Fitting a nanobody to a DUF2188 domain-containing protein

How can one binder suit a surface where oily side chains sit among charged ones, and helices lie beside exposed backbone? Covering nonpolar groups tends to help, but polar groups stripped of water need new partners. That is the problem posed by this site on a DUF2188 domain-containing protein from Actinomycetes. All structures and outcomes here come from a structural model, so they are plausible predictions that no experiment has checked.

The target sequence is: MATSVTHEVWIELCSGGRAFVGQEIATRAEASAIANTWIRIARDEPDGMHETMTGSGIVVRGSAIVAVRVQKEVPRRPLAPPRDGSWL

The starting nanobody is: QVQLQESGGGLVQAGSSLRLACAATGSIYSIPVMGWYRQAPGKQRGMVAIIDDEGNTSYADSVKGRFTISRDNAKNTVYLQMNSLKPEDTATYYCHAYILTKRGGVYTLHLYWGQGTQVTVSS

Predicted complex (target, then binder):
């Protein structure tokens, strides 16, 4: 097995723009859980400020989110975990 | 700052059981999904089991019926009960979580990995 399917999650904004909120997600189940989180943000946290991707600098208010989508990416190999586990 | 810490690995005979635990600590707002991946030497890392914050689970075909994932949201801890262990289950098991944190009034969702715990199943 040379490749695996990854998934992305993105949001549509009331302005008409789009932003990724998750990329390179190994399983559909994880992508769906992330999408559900963003659906709850839009519903329950309309005044909250949320960075779309870590380090993107793109911050959206929950009330600006009008749709959340899960989509497959091109197939790719899963990446190895960090050798030392220091992702903090 | 967020950390994941695994425990519960070890060396056991085929047919035995082990229970892994992974606790998430630090400034955590919520954890949409937690799970376990594993990697044997020379093989690709693969999903073993995942559980979302509503209790929905997903398992690799090779472990269905033998492994059970669960979580304790009050402790931010995920567990993997591994029954009927086989030599093929020998691997380093990594805790895996998407965790929402809040800093300066801004929420950010990020992927965290544990350091890994060794499970070795002898025949």

Numbering runs sequentially along each chain and follows no antibody scheme. At the start, the nanobody's CDR1 and CDR2 loops and part of its framework meet the target's helical face, including Glu30 and Arg40. Its CDR3 loop runs alongside target residues Met49 to Thr54. Each candidate is made from the best design so far and compared with it.

What does V106H do in CDR3? Predicted affinity is lower. The binder's valine rests against target Met49, His50, Glu51 and Val59, while histidine keeps only Met49 and Val59. A larger, more polar ring seems to fit this patch less well.

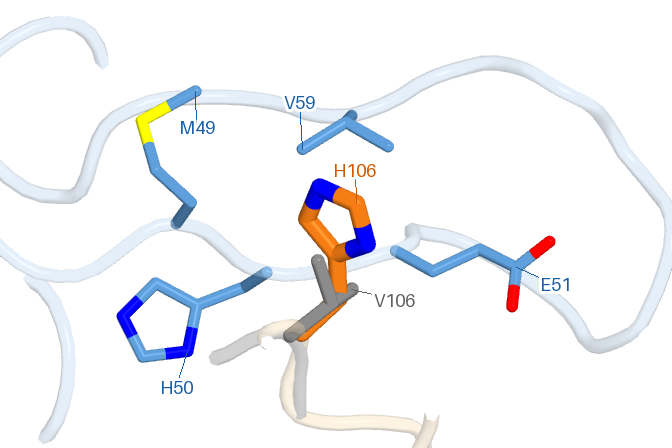
V106H is shown with target Met49, His50, Glu51 and Val59, with the old side chain gray, the new one orange and target residues blue. In every panel, a dashed line is a polar contact in that particular model; the text goes by what most predictions agree on, which may be fewer bonds.

How does Y29T/Y98G/V106E fare? The modelled interaction gets far weaker. Beforehand, CDR1's Tyr29 hydrogen-bonds to target Glu45, CDR3's Tyr98 covers target Glu30 and Ile34, and binder Val106 occupies its patch. Afterwards the nanobody cannot be placed reliably, and no single mutation can be blamed.

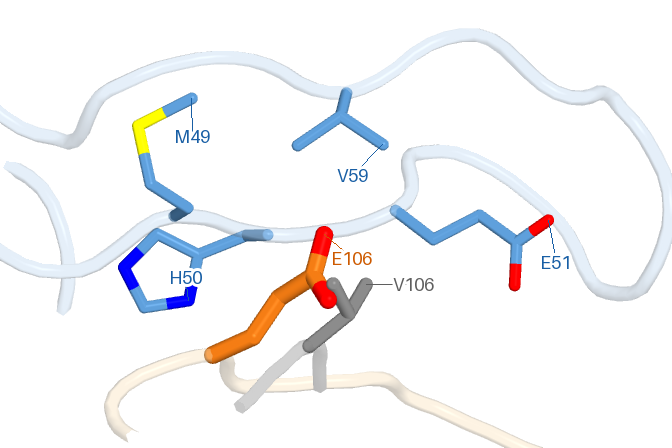
V106E is shown with target Met49, His50, Glu51 and Val59.

What about exchanging one CDR3 ring for another, with H110Y? This lowers predicted affinity. Both rings lie against target Thr54, but only histidine hydrogen-bonds to it, which suggests that the bond matters.

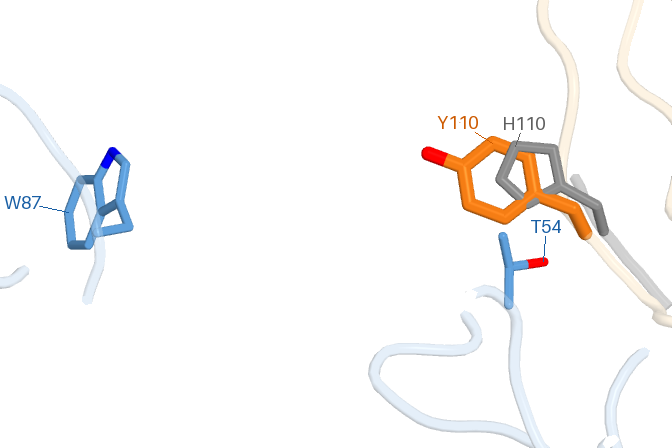
H110Y is shown with target Thr54 and Trp87.

What happens when G105D puts an acid in CDR3? The modelled interaction weakens. Either residue only grazes target Met49, so the contacts do not explain the loss.

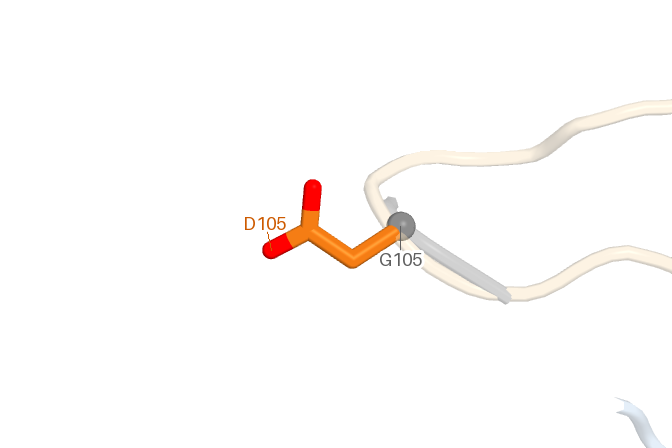
G105D is shown with no target residue near enough to draw.

How does CDR2 take I50Y? Predicted affinity is far lower. The binder's isoleucine sits against target Ala29 and Glu30, and with tyrosine the model finds no dependable arrangement. The ring may be hard to accommodate in these surroundings.

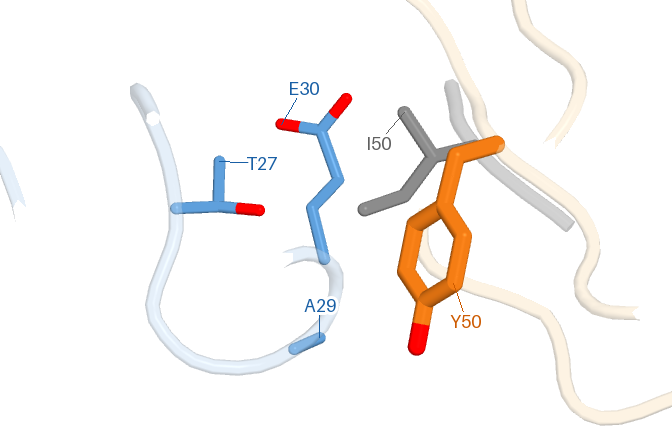
I50Y is shown with target Thr27, Ala29 and Glu30.

And if CDR1 changes along with it, in Y29R/V33I/I50Y? Predicted affinity is lower than for the best design so far, still the starting nanobody. Binder Arg29 loses the tyrosine's bond to target Glu45, and binder Tyr50 touches only target Ala29. Binder Ile33 reaches target Glu30 as well as Ala33. The loss is milder than with I50Y alone, so a mutation's effect evidently depends on its company.

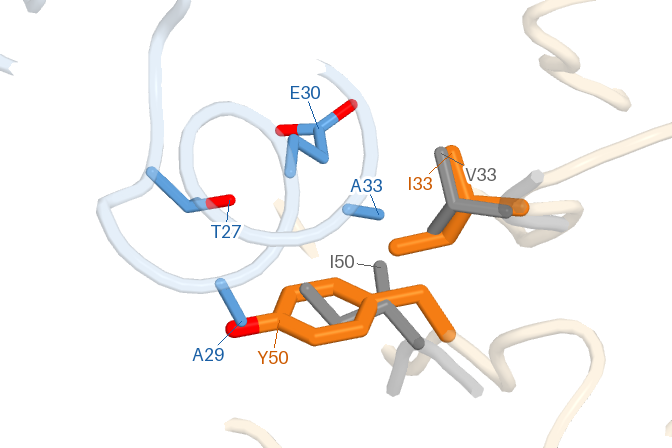
I50Y/V33I is shown with target Thr27, Ala29, Glu30 and Ala33.

What follows from P32L in CDR1? The modelled interaction gets weaker. Leucine adds target Ile34 to the proline's contact with target Thr37, but the nanobody shifts, parting its Tyr29 from target Glu45 and its Val33 from target Ala33. The local gain may cost more elsewhere.

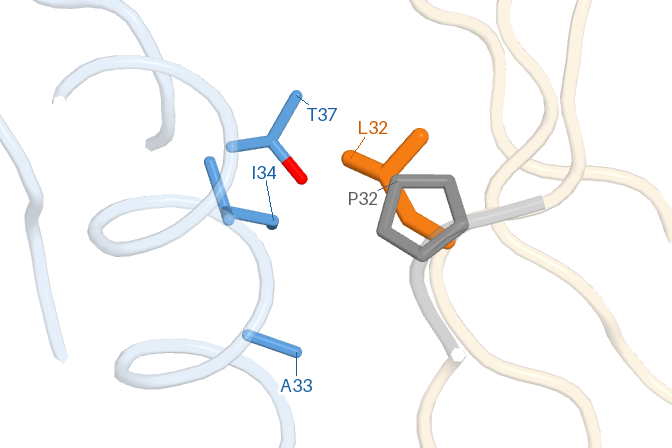
P32L is shown with target Ala33, Ile34 and Thr37.

How does CDR3 respond to Y107V/T108Y/H110L? Predicted affinity falls. Binder residue 107 keeps its backbone pairing with target Met49 and Glu51. However, the hydrogen bonds from binder Thr108 to target Glu51 and from binder His110 to target Thr54 disappear. The new side chains still touch those partners, which is probably a poor substitute.

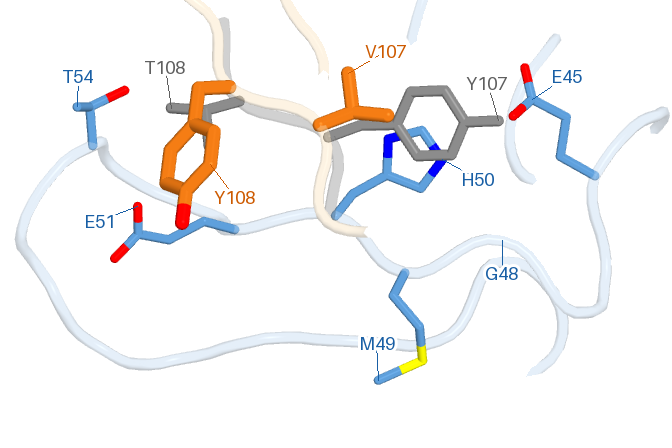
Y107V/T108Y is shown with target residues including Met49, His50, Glu51 and Thr54.

Does moving a branch in a CDR3 side chain, with L109I, matter? It does: the modelled interaction is weaker. The side chain trades target Ile34 for Trp38, while its backbone still bonds to target Thr54. Binder Tyr98 gains a hydrogen bond to the backbone of target Val21, and binder Tyr29 loses its bond to target Glu45. These exchanges give no clear reason for the result.

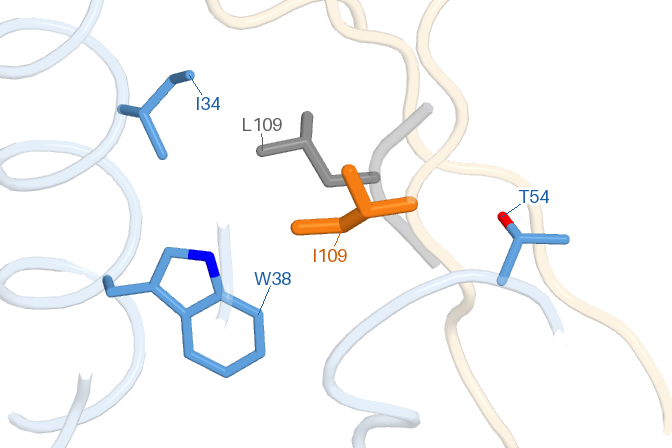
L109I is shown with target Ile34, Trp38 and Thr54.

What if Y98L makes a CDR3 aromatic residue aliphatic? Predicted affinity drops. Leucine touches target Ala33 and Ile34 where tyrosine touched Glu30 and Ile34. The nanobody moves, losing contacts with target Glu45 and Ala26 while gaining others, so the tyrosine may help set its position.

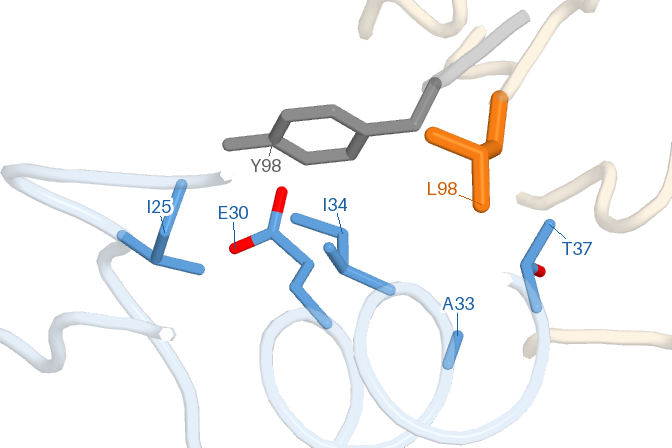
Y98L is shown with target Ile25, Glu30, Ala33, Ile34 and Thr37.

Where does D52S/Y107L/L109T lead? It gives a weaker modelled interaction. CDR2 residue 52 still only brushes target Ala33, and binder Leu107 preserves the backbone pairing. The nanobody shifts, and its Thr109 bonds with the backbone of target Thr54 but gives up target Ile34. Lost nonpolar contact could contribute, though the mutations cannot be separated.

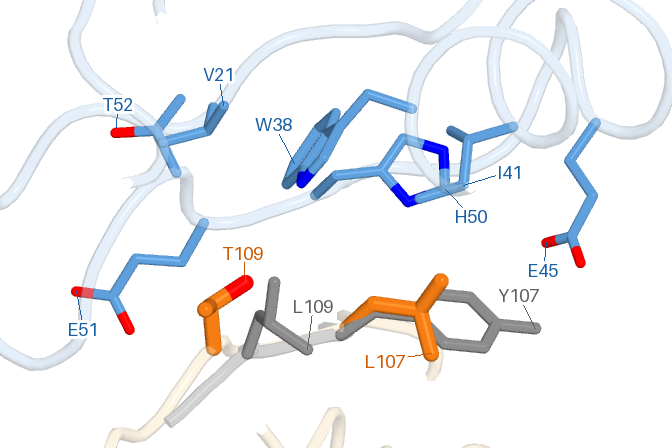
Y107L/L109T is shown with target residues including Trp38, His50, Glu51 and Thr52.

What does a large ring do there, in L109W? Predicted affinity is lower. Tryptophan leaves target Ile34 for Thr37, Trp38 and Ile41, and the nanobody moves, gaining the bond to target Val21 and losing the one to target Glu45. Touching more of the target is apparently no guarantee of a better fit.

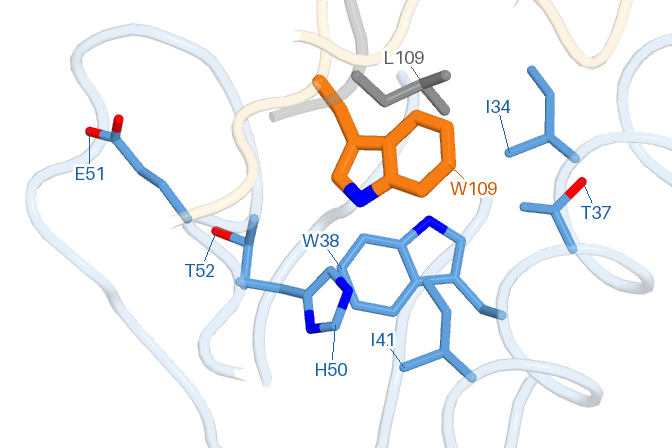
L109W is shown with target residues including Ile34, Thr37, Trp38 and Ile41.

And a small ring, in L109P? The modelled interaction gets stronger, and this candidate becomes the best design so far. Proline leaves target Ile34 to lie against Thr52 and Met53, and pairs backbone to backbone with target Thr54. As the nanobody resettles, its Tyr98 hydrogen-bonds to target Trp38 and the Val21 backbone, its Leu111 meets target Ile25, and its Tyr29 releases target Glu45.

The Val21 bond also appears with isoleucine, threonine and tryptophan, so it is unlikely to explain the gain alone. Proline restricts the backbone, and may hold CDR3 in a shape that suits the target's loop.

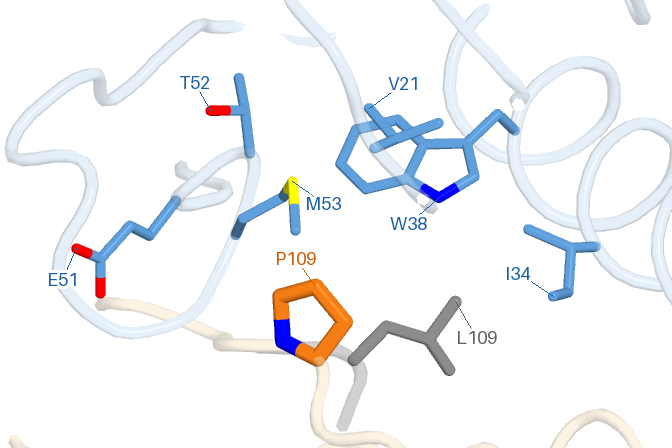
L109P is shown with target residues including Ile34, Trp38, Thr52 and Met53.

With proline in place, what does Y107Q do? Predicted affinity is higher, and the mutation is carried forward. Glutamine keeps the backbone pairing and the contact with target His50, and adds a hydrogen bond to target Glu45. Giving that acid a partner again plausibly outweighs the contacts lost with target Ile25 and Ala26.

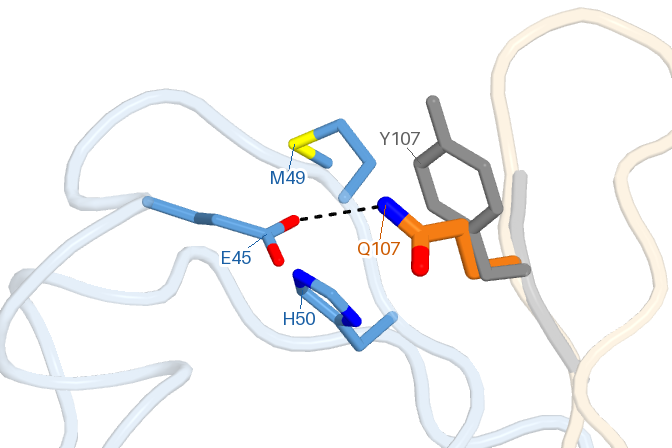
Y107Q is shown with target Glu45, Met49 and His50.

What comes of V33I/L100R/Q107K? The modelled interaction strengthens, and all three mutations are kept. In CDR3, Leu100 has no lasting target contact, whereas Arg100 lies along target Ile41, hydrogen-bonds to target His50 and forms a salt bridge with target Glu45. Binder Lys107 also bridges to Glu45, retaining its backbone pairing but leaving target His50. Binder Ile33 adds target Ile34, and binder Asp52 gains a salt bridge with target Arg40, while the bond to target Val21 goes. Positive charge around Glu45 is an attractive explanation, but none of these mutations is tested alone.

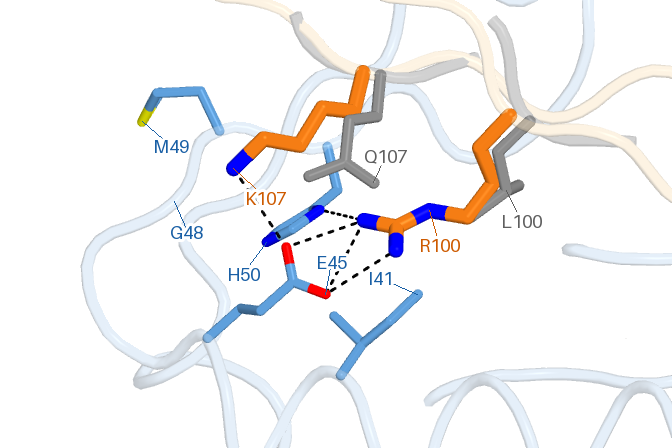
Q107K/L100R is shown with target Ile41, Glu45, Gly48, Met49 and His50.

What is the effect of Y98F? Predicted affinity goes down. Without the hydroxyl, the binder's ring cannot hydrogen-bond to target Trp38, and it leaves target Ile34 while staying against Thr37. The hydroxyl probably both supplies a bond and positions the ring.

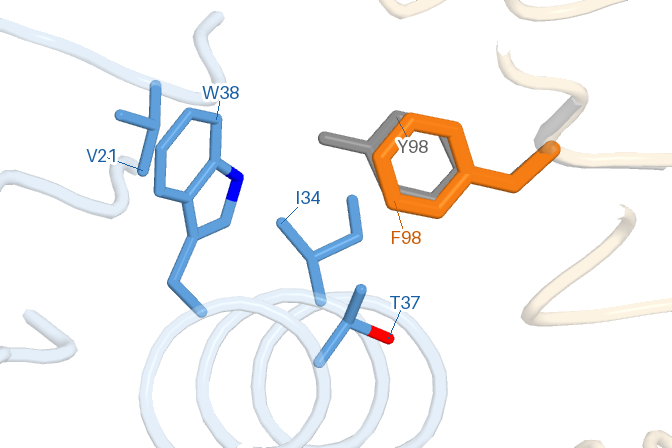
Y98F is shown with target Val21, Ile34, Thr37 and Trp38.

How does E54L/R100G/P109F compare? The modelled interaction is far weaker. In CDR2, Leu54 loses the glutamate's salt bridge with target Arg40, and binder Asp52 loses its bridge too. Binder Gly100 makes none of the arginine's contacts, and binder Phe109 touches target Thr37 in place of the proline's current partners, Trp38 and Thr52. Losing charge pairs in separate regions probably hurts, though each mutation's share is unknown.

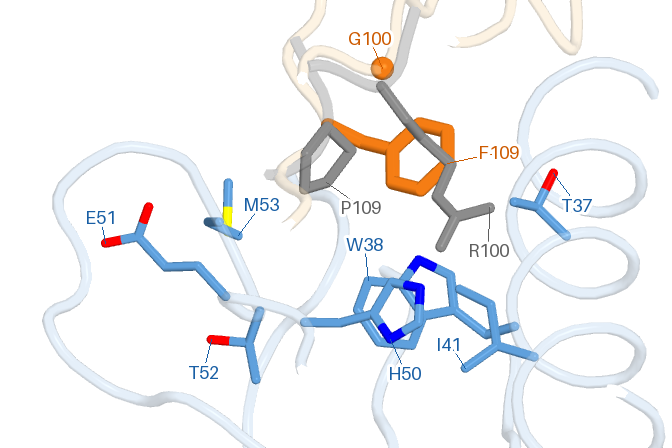
P109F/R100G is shown with target residues including Thr37, Trp38, Ile41, His50 and Thr52.

What does S58G change in CDR2? Predicted affinity is about the same, and the mutation is not kept. Serine only skims target Ala29 and glycine makes no lasting contact, so there seems to be little at stake.

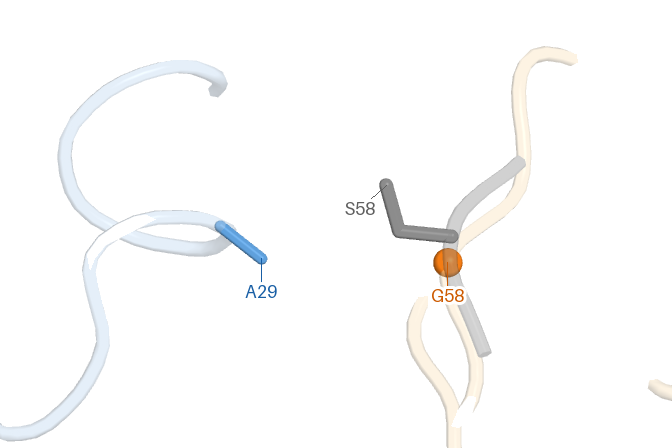
S58G is shown with target Ala29.

The best design overall carries V33I/L100R/Y107K/L109P, and its predicted affinity is far higher than that of the starting nanobody. Its sequence is: QVQLQESGGGLVQAGSSLRLACAATGSIYSIPIMGWYRQAPGKQRGMVAIIDDEGNTSYADSVKGRFTISRDNAKNTVYLQMNSLKPEDTATYYCHAYIRTKRGGVKTPHLYWGQGTQVTVSS

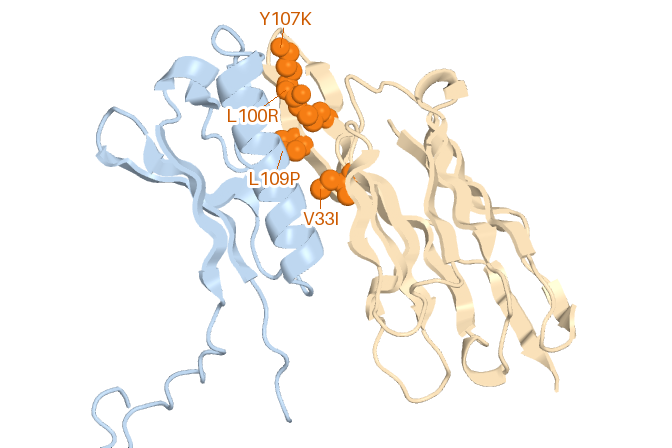
The whole final complex is shown with the target pale blue, the binder pale orange and the side chains that differ from the start as orange spheres.

So what does this target want from a binder? The predictions favor matched charges: basic side chains at binder positions 100 and 107 for target Glu45, and acids at binder positions 52 to 54 for target Arg40. Along the helical face they favor compact nonpolar residues, the binder's Pro32, Ile33 and Ile50. Binder Tyr37 and His96 supply hydrogen bonds to target Glu30, and position 98 does best as a tyrosine whose hydroxyl reaches target Trp38.

Further along CDR3, the predictions favor a small hydrophobic residue at 106, backbone pairing from 107 to target Met49 and Glu51, and proline at 109. Binder Thr108 and His110 provide hydrogen bonds to target Glu51 and Thr54. The changes to avoid, on the same computed evidence, are extra bulk at binder positions 32 and 50, aspartate at 105, larger polar residues at 106, a bulky aromatic at 109, and swaps that leave mere contact where a hydrogen bond had been.